Client: The target is a TlpA family protein disulfide reductase from Taibaiella, possibly just one domain of it.

Target sequence: MSKESVAVFFINLMLNLKKFSEFRTFADIWQDFWTLFYSVNITDMKRILALATGLFLTVMAHAQTAELPETTIKDVNNGKKVAFNQTFEKGKVTVVSFWATWCVPCKKEIKNIREKLTDWKKEADFNYMTVSIDESRAEGLVRSYAKSQGWDFPYYIDANSDLKRSLNFQNVPFTIIVDKTGKVVFMHTGYEEGGEEEVFAKVKELSAK

Starting antibody Fv, numbered sequentially along each chain: VH: EVQLVESGGGLVQPGGSLRLSCAASEFTSSDSGMSWVRQAPGKGLEWVSVIYYDGRTFYADSVKGRFTISRDNSKNTLYLQMNSLRAEDTGVYYCARDISFAILYWGQGTLVTVSS VL: DIQMTQSPSSLSASVGDRVTITCQASQDDIEFLNWYQQKPGKAPKLLIFDADVRLTGVPSRFSASGSGTDFTFTISSLQPEDIATYYCHQSDELSSTFGQGTRLEIK

Predicted structure:
Amino acid sequence: MSKESVAVFFINLMLNLKKFSEFRTFADIWQDFWTLFYSVNITDMKRILALATGLFLTVMAHAQTAELPETTIKDVNNGKKVAFNQTFEKGKVTVVSFWATWCVPCKKEIKNIREKLTDWKKEADFNYMTVSIDESRAEGLVRSYAKSQGWDFPYYIDANSDLKRSLNFQNVPFTIIVDKTGKVVFMHTGYEEGGEEEVFAKVKELSAK
Amino acid sequence: EVQLVESGGGLVQPGGSLRLSCAASEFTSSDSGMSWVRQAPGKGLEWVSVIYYDGRTFYADSVKGRFTISRDNSKNTLYLQMNSLRAEDTGVYYCARDISFAILYWGQGTLVTVSS
Amino acid sequence: DIQMTQSPSSLSASVGDRVTITCQASQDDIEFLNWYQQKPGKAPKLLIFDADVRLTGVPSRFSASGSGTDFTFTISSLQPEDIATYYCHQSDELSSTFGQGTRLEIK
């Protein structure tokens, strides 16, 4: 196999890795591989390919599942701080809506979910919660809004943006689904009218397992 | 509680300049802004200007080109540089913190009088 | 710019009366509308944000509603301490506008 054929193979491999959320380590892996590729003979190339394949499989496995962050958030209703990964009930699917008081489409999505929540809970055993990305000074506005809407589900604030950074999202609305084992298995950015039905379809699928 | 304290008001002649300062408790990296709102004697509230954490600034048409809003994050201080002052600029100037498109925190105000 | 027309400009009412103040926008794309109370000699205070959301600690006699161009602020049973000037306020990222205010007095 010529050096050109091996290079084309790895270029195509690296292009396929661009689809994963942890892609910023991609350049480091690519640089290390390229350096080794030009410094070794054919026998050493088999070892380099084995290492690259192992790194690729590790990246693929990591991208298939996401563990819950331990990031501290605050319960807006009682003022207590809690680790995000400790807010979940094992054995139940959980939907988390990330929002802000300034986010009009977020408010529409949560309102539509809340209107359907009673009926949806008859069809699937799951939990719903919200996490605001508002700054700490807006906590009173978050509380006032939640009370005005009659929210009877848990609502938290990520006032220092640590959870937003840990989940690596930039914009709200942002919705995640956590499966029965405590793993994030669905992420969606944005909201259009009716989009909450896709979220619930996924909840039903995950709750039946 | 957030504290906002304005200073630098006073008497100035038309065409003159004045710089207002506002000591704030803390600036953050959120989407919140800091604003100036003024009120002529016996009149209503008039928004003057806003500055956001990322440095973008916006002005009411009545002051655009004459007033400059700025801040010093290391000193937690908001400024309003007022040039080419006119009689209609007379009023109490409030420092304000905008949160979620509402003014949640207001200072006590500082009086600016533009008179010959 | 968006203009906010507030009515009435002044109002006298008795303790226990229902008081209604209206605010009309010149354009129908208002999504962020707020209500403030300003007592004589004091800075304004936010009472209601996002058209109808009352802040925690604001008495339940205060409420608001509206959408589009027409917004209403209501005091269900006027109290002596409610003597103030009330302002509606619209804002977006680029600018904001206050109504001209409604001065409320007790008869």

Consultant: All structures and binding outcomes here come from computed models of the complex, not from measurements.

Client: Gain, loss or no change from VH p.Ile99Leu?

Consultant: A large predicted loss. In CDR-H3, Ile99 rests against target Arg137, Ala138 and Leu141, and with leucine the model finds no reliable binding arrangement. Both side chains are hydrophobic and equal in size, so this helical patch probably cares about shape, including where the chain branches. Isoleucine stays.

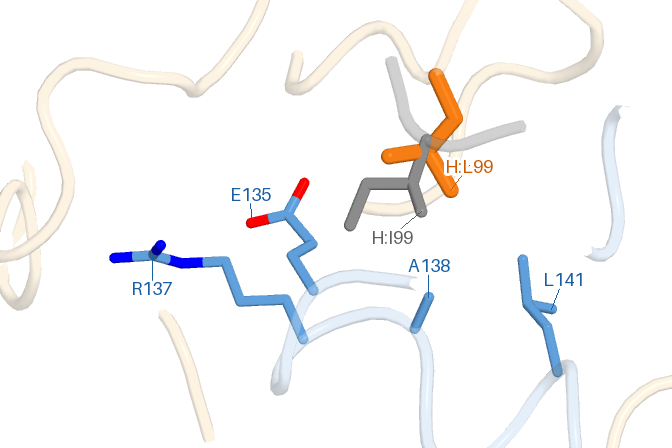
VH p.Ile99Leu overlaid on the earlier pose near target Arg137, Ala138 and Leu141, with the old side chain gray, the new one orange and target residues blue. Dashes in these pictures mark polar contacts in a single prediction; the discussion ignores those that don't recur across predictions.

Client: Is binding preserved, improved or reduced following VH p.Asp31Gly?

Consultant: Improved, by prediction. Asp31 in CDR-H1 lies against target Trp102, which glycine only grazes. However, VH Ser30 now meets that tryptophan and forms a backbone hydrogen bond with it, giving up a bond to target Glu135. Glycine's flexibility may let the loop settle more comfortably. This mutant becomes the current lead.

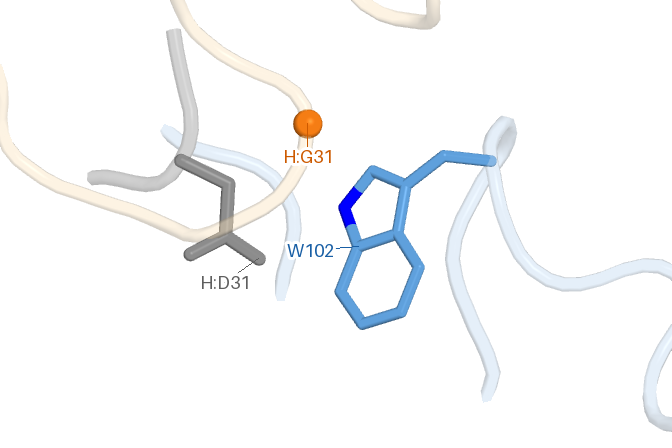
VH p.Asp31Gly beside target Trp102.

Client: Consider VH p.Ser29Arg with VL p.Ser95Thr. Does the pair raise, lower or preserve binding?

Consultant: It raises predicted binding, and both mutations carry forward. VH Ser29 hardly reaches target Glu135. Arginine lies along that residue and hydrogen-bonds to target Ser161 and the backbones of Ile133 and Ala159. Meanwhile, VH Thr28 loses its bond to Glu135, and VH Ser30 loosens from Trp102. VL position 95, in CDR-L3, has no lasting contact either way. Arginine is the likelier contributor, though this pairing cannot separate them.

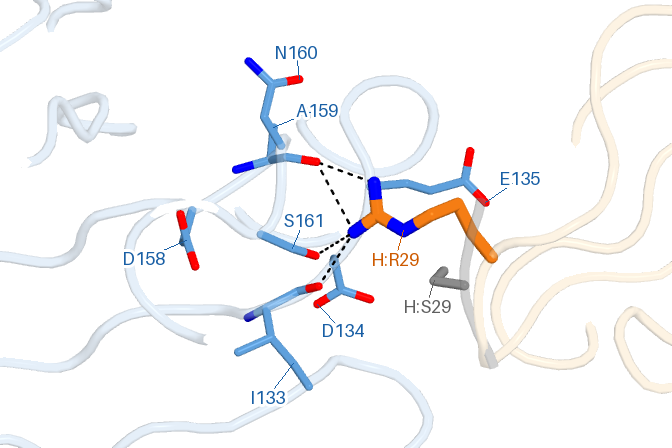
VH p.Ser29Arg among target Ile133, Glu135, Ala159 and Ser161.

Client: VH p.Ser30Glu: good idea or bad idea for binding?

Consultant: Good idea; predicted affinity rises. Ser30 now only brushes target Trp102, whereas glutamate lies against it and restores the backbone hydrogen bond, although VL Leu55 eases off target Leu141. No salt bridge appears, so the benefit may come from the longer side chain and the loop's placement. Glu30 joins the current lead.

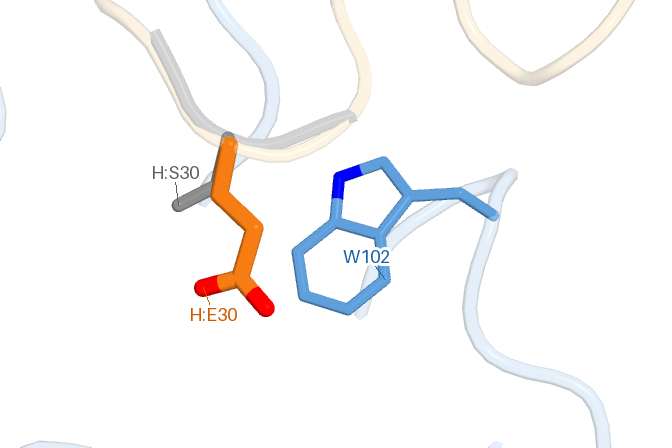
VH p.Ser30Glu next to target Trp102.

Client: Is VH p.Phe101Arg with VL p.Phe49Tyr an improvement or a regression over the current lead?

Consultant: A regression, in the models. VH Phe101 in CDR-H3 sits against target Trp102, while arginine finds no stable partner. In the VL framework, Tyr49 keeps phenylalanine's contact with target Leu141 and adds a hydrogen bond to its backbone. Nearby contacts with Leu141 and Ser144 also form. Losing the aromatic pairing plausibly outweighs these additions, but neither mutation is isolated, and neither is kept.

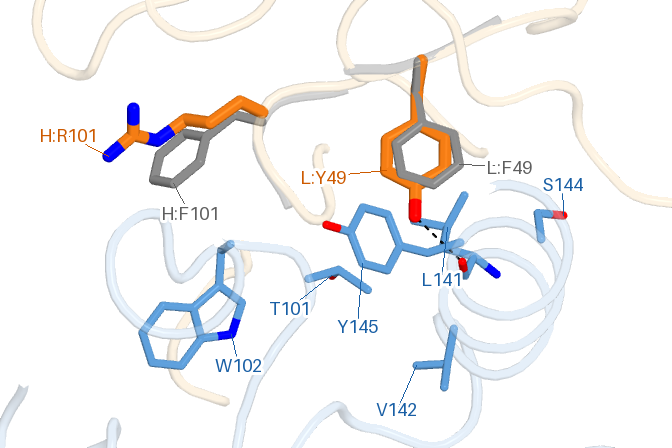
VH p.Phe101Arg and VL p.Phe49Tyr, with target Trp102 and Leu141.

Client: I only have budget for mutants that improve binding. Does VH p.Ile99Arg with VL p.Val53Tyr qualify?

Consultant: It doesn't; predicted binding falls sharply. In the current lead, VH Ile99 touches target Arg137 and Ala138, and VL Val53 in CDR-L2 nestles against target Ser144, Tyr145 and Ser148. The mutant yields no dependable pose. Arginine could repel Arg137 and tyrosine could crowd the helix, so either may be responsible.

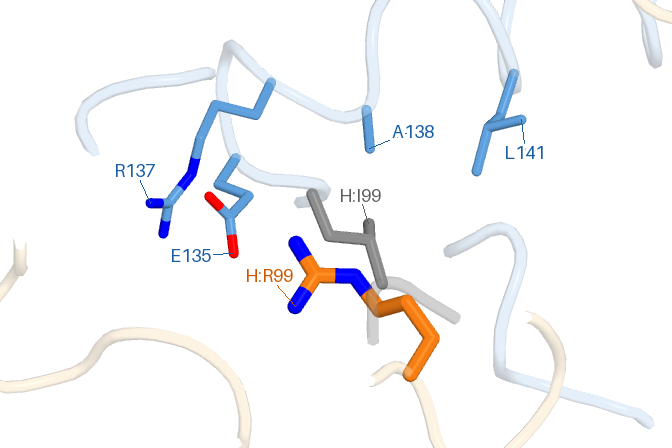
VH p.Ile99Arg superimposed on the earlier pose, near target Glu135, Arg137, Ala138 and Leu141.

Client: Gain, loss or no change from VL p.Asp50Val?

Consultant: A large computed loss. Asp50 in CDR-L2 forms a salt bridge with target Lys107. Valine cannot pair with that charge, and the model no longer places the antibody with confidence. The bridge appears to be an important anchor, so aspartate remains.

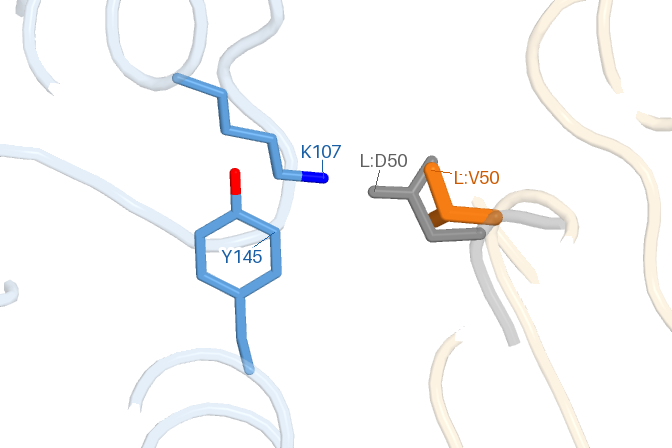
VL p.Asp50Val set onto the earlier pose beside target Lys107 and Tyr145.

Client: Does VH p.Arg29Phe preserve, improve or reduce binding?

Consultant: It greatly reduces predicted binding. Phenylalanine still lies against target Glu135, but its ring cannot supply arginine's hydrogen bonds to Ile133, Ala159 and Ser161. A few new contacts elsewhere, including a bond from VH Ser32 to Glu135, fail to compensate. These target loops seem to need hydrogen-bond donors as well as bulk. Arg29 stays.

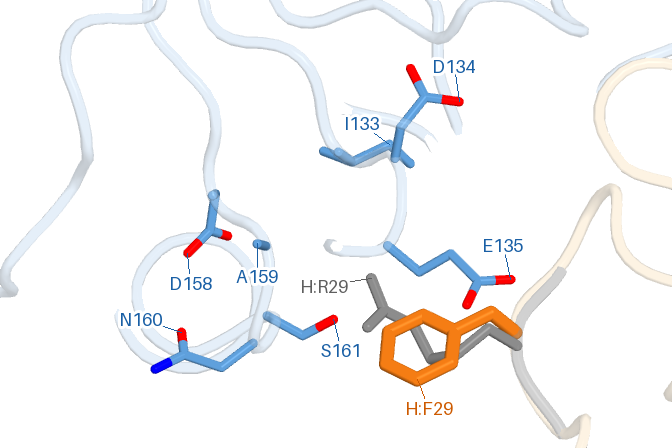
VH p.Arg29Phe amid target Ile133, Glu135, Ala159 and Ser161.

Client: Consider VH p.Phe101Tyr. Does it raise, lower or preserve binding?

Consultant: It preserves modelled binding. Tyrosine meets target Trp102 as phenylalanine does, and its hydroxyl picks up no additional bond. The shared aromatic ring is probably what counts. With no clear gain, the current lead keeps Phe101.

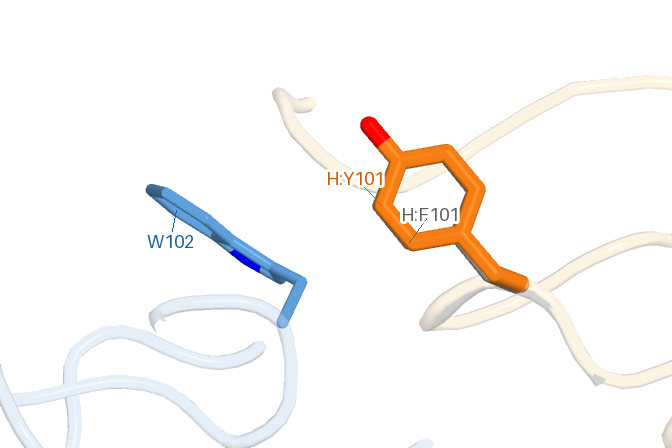
VH p.Phe101Tyr alongside target Trp102.

Client: Is VH p.Ser100Asn a good idea or a bad one?

Consultant: A bad one; predicted binding drops. Ser100 in CDR-H3 hydrogen-bonds to target Thr101 and touches both it and Trp102. Asparagine still touches Thr101 but bonds to the Trp102 backbone instead. Some contacts form elsewhere, while VH Arg29 loses its bond to target Ser161 and VL Phe32 leaves Trp102. The larger side chain may nudge the interface out of alignment, so serine is retained.

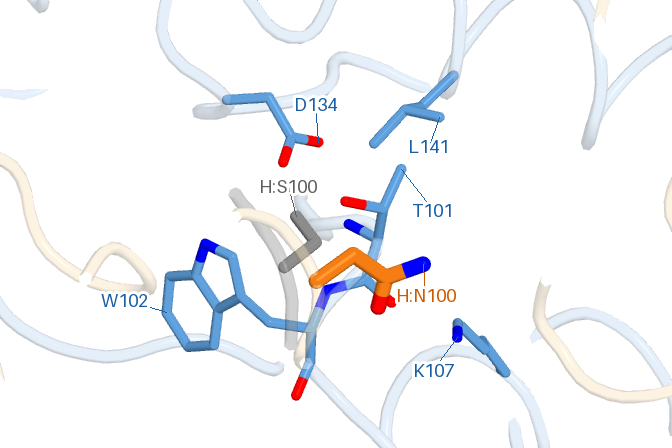
VH p.Ser100Asn near target Thr101 and Trp102.

Client: Is VL p.Thr56Lys an improvement or a regression?

Consultant: A large regression is predicted. Thr56 in CDR-L2 hydrogen-bonds to target Ser144 through both backbone and side chain. Lysine loses both bonds and brings a positive charge near target Arg143. The lost bonds and the repulsion probably both hurt, despite new contacts from VL Arg54 and Leu55. Threonine stays.

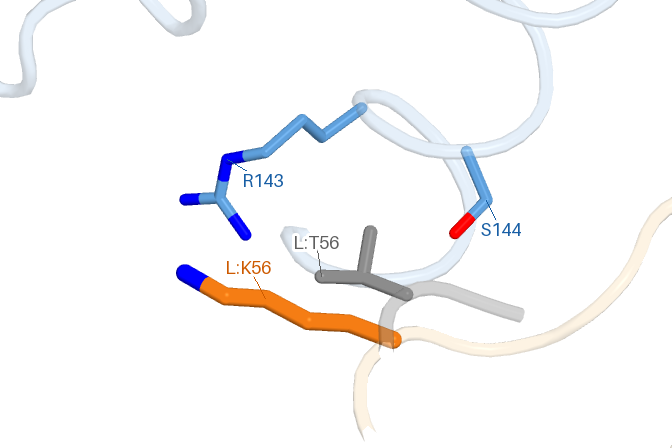
VL p.Thr56Lys by target Arg143 and Ser144.

Client: Does VL p.Arg54Lys qualify for my budget?

Consultant: It doesn't; computed binding is flat. Arg54 in CDR-L2 scarcely touches target Ser144, while Lys54 makes a backbone hydrogen bond to it. VH Glu1 also gains a salt bridge to target Arg137, and VL Leu55 meets Leu141. The contacts don't explain why these additions bring no benefit. The current lead is unchanged.

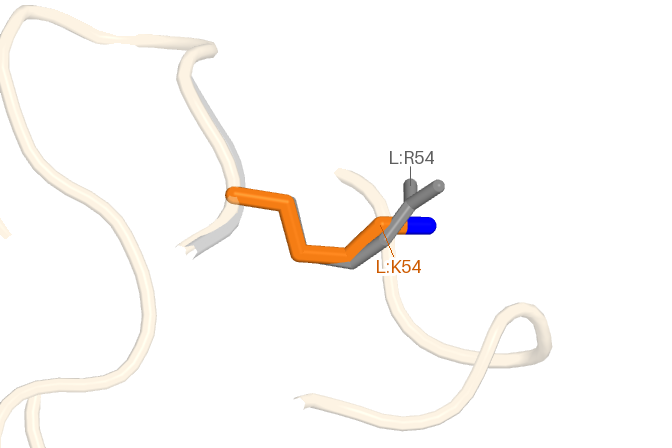
VL p.Arg54Lys, with no target residue near enough to be drawn.

Client: Gain, loss or no change from VH p.Arg29Asn/p.Ile99His?

Consultant: A large predicted loss. Asn29 keeps arginine's contacts with target Ile133, Glu135 and Ser161 but misses the Ala159 backbone. His99 gives up isoleucine's contact with target Arg137, hydrogen-bonds to Asp134 and Glu135, and touches Ala138 and Leu141. Shorter reach at 29, a poorer fit at 99, or both could be responsible. New hydrogen bonds are no guarantee of improvement, and neither mutation carries forward.

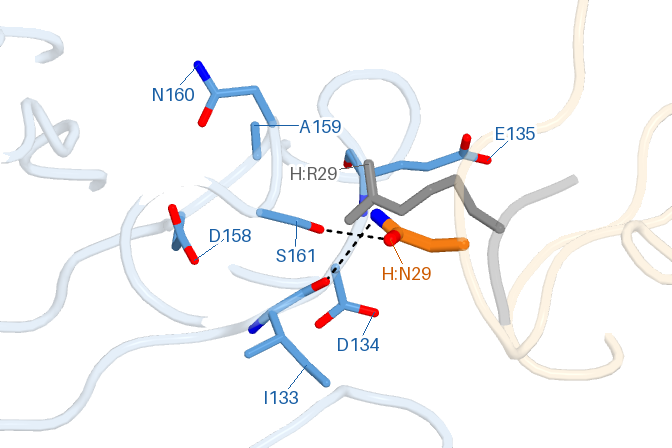
VH p.Arg29Asn facing target Ile133, Glu135, Ala159 and Ser161.

Client: Is binding preserved, improved or reduced following VL p.Leu55Met?

Consultant: Preserved, according to the models. Leu55 in CDR-L2 only skims target Leu141 and Ser144. Methionine settles against Leu141, and VL Phe49 reaches Ser144. This position seems peripheral enough that swapping these hydrophobic side chains matters little. Leucine remains.

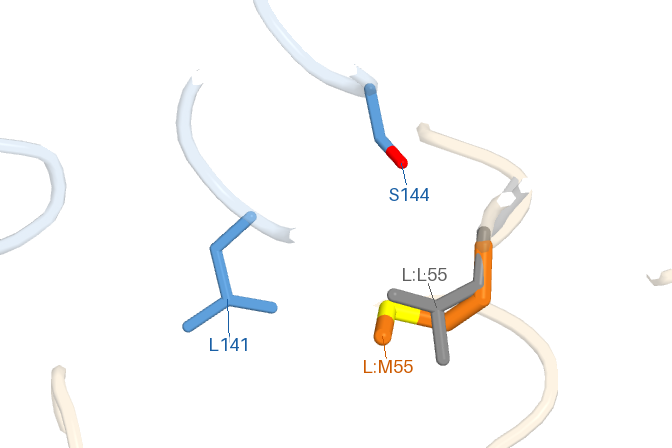
VL p.Leu55Met near target Leu141 and Ser144.

Client: Consider VL p.Leu55Asp/p.Thr56Tyr. Does it raise, lower or preserve binding?

Consultant: It lowers predicted binding sharply. Asp55, like leucine, makes little contact with target Leu141 and Ser144. Tyr56 keeps the backbone bond to Ser144 but loses threonine's side-chain bond, and VH Glu26 loses its backbone bond to target Arg137. Lysine at 56 also lacks threonine's side-chain bond, which points toward that position, though a charge near Leu141 may contribute. Both mutations are dropped.

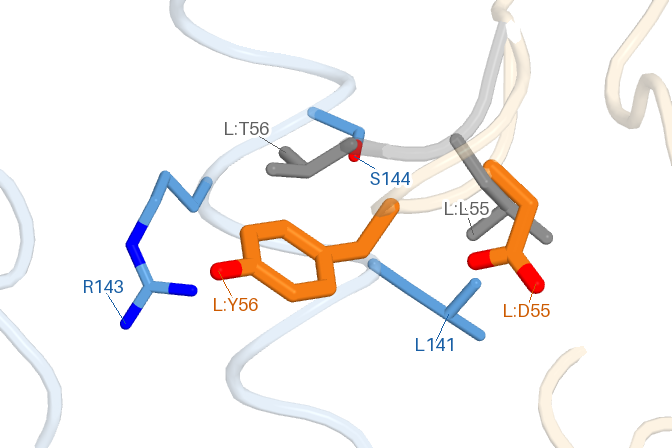
VL p.Leu55Asp/p.Thr56Tyr with target Leu141, Arg143 and Ser144.

Client: Which design is best overall?

Consultant: The one carrying VH p.Ser29Arg/p.Ser30Glu/p.Asp31Gly and VL p.Ser95Thr. It is predicted to bind far better than the starting antibody, with a confidently modelled interface.

Final sequence: VH: EVQLVESGGGLVQPGGSLRLSCAASEFTREGSGMSWVRQAPGKGLEWVSVIYYDGRTFYADSVKGRFTISRDNSKNTLYLQMNSLRAEDTGVYYCARDISFAILYWGQGTLVTVSS VL: DIQMTQSPSSLSASVGDRVTITCQASQDDIEFLNWYQQKPGKAPKLLIFDADVRLTGVPSRFSASGSGTDFTFTISSLQPEDIATYYCHQSDELTSTFGQGTRLEIK

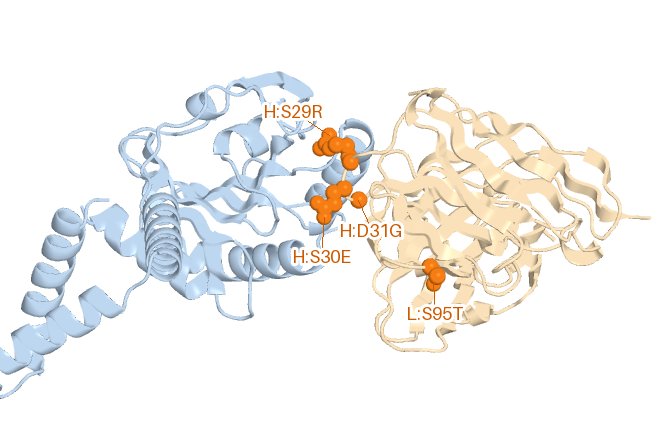
The whole final complex, with the target pale blue, the binder pale orange and side chains that differ from the start as orange spheres.

Client: What does this target want from a binder?

Consultant: In CDR-H1, the predictions favor a long hydrogen-bond donor, arginine, at VH 29 to reach target Ile133, Ala159 and Ser161. They also favor glutamate at VH 30 against target Trp102, followed by flexible glycine at 31.

In CDR-H3, they favor isoleucine's shape at VH 99 against target Arg137 and Ala138, small polar serine at 100 for target Thr101, and phenylalanine or tyrosine at 101 for Trp102.

In CDR-L2, they favor acidic VL Asp50 opposite target Lys107 and the short hydroxyl side chain of VL Thr56 at target Ser144. VL Val53 also rests on that helix, though its importance is not isolated. VL 54 and 55 tolerate conservative swaps without gaining from them.

The models argue against reshaping VH Ile99, enlarging VH Ser100, putting a nonpolar ring at VH 29, removing the charge at VL 50, or placing a positive charge at VL 56 beside target Arg143. Extra contacts elsewhere do not make up for disturbing these predicted anchors.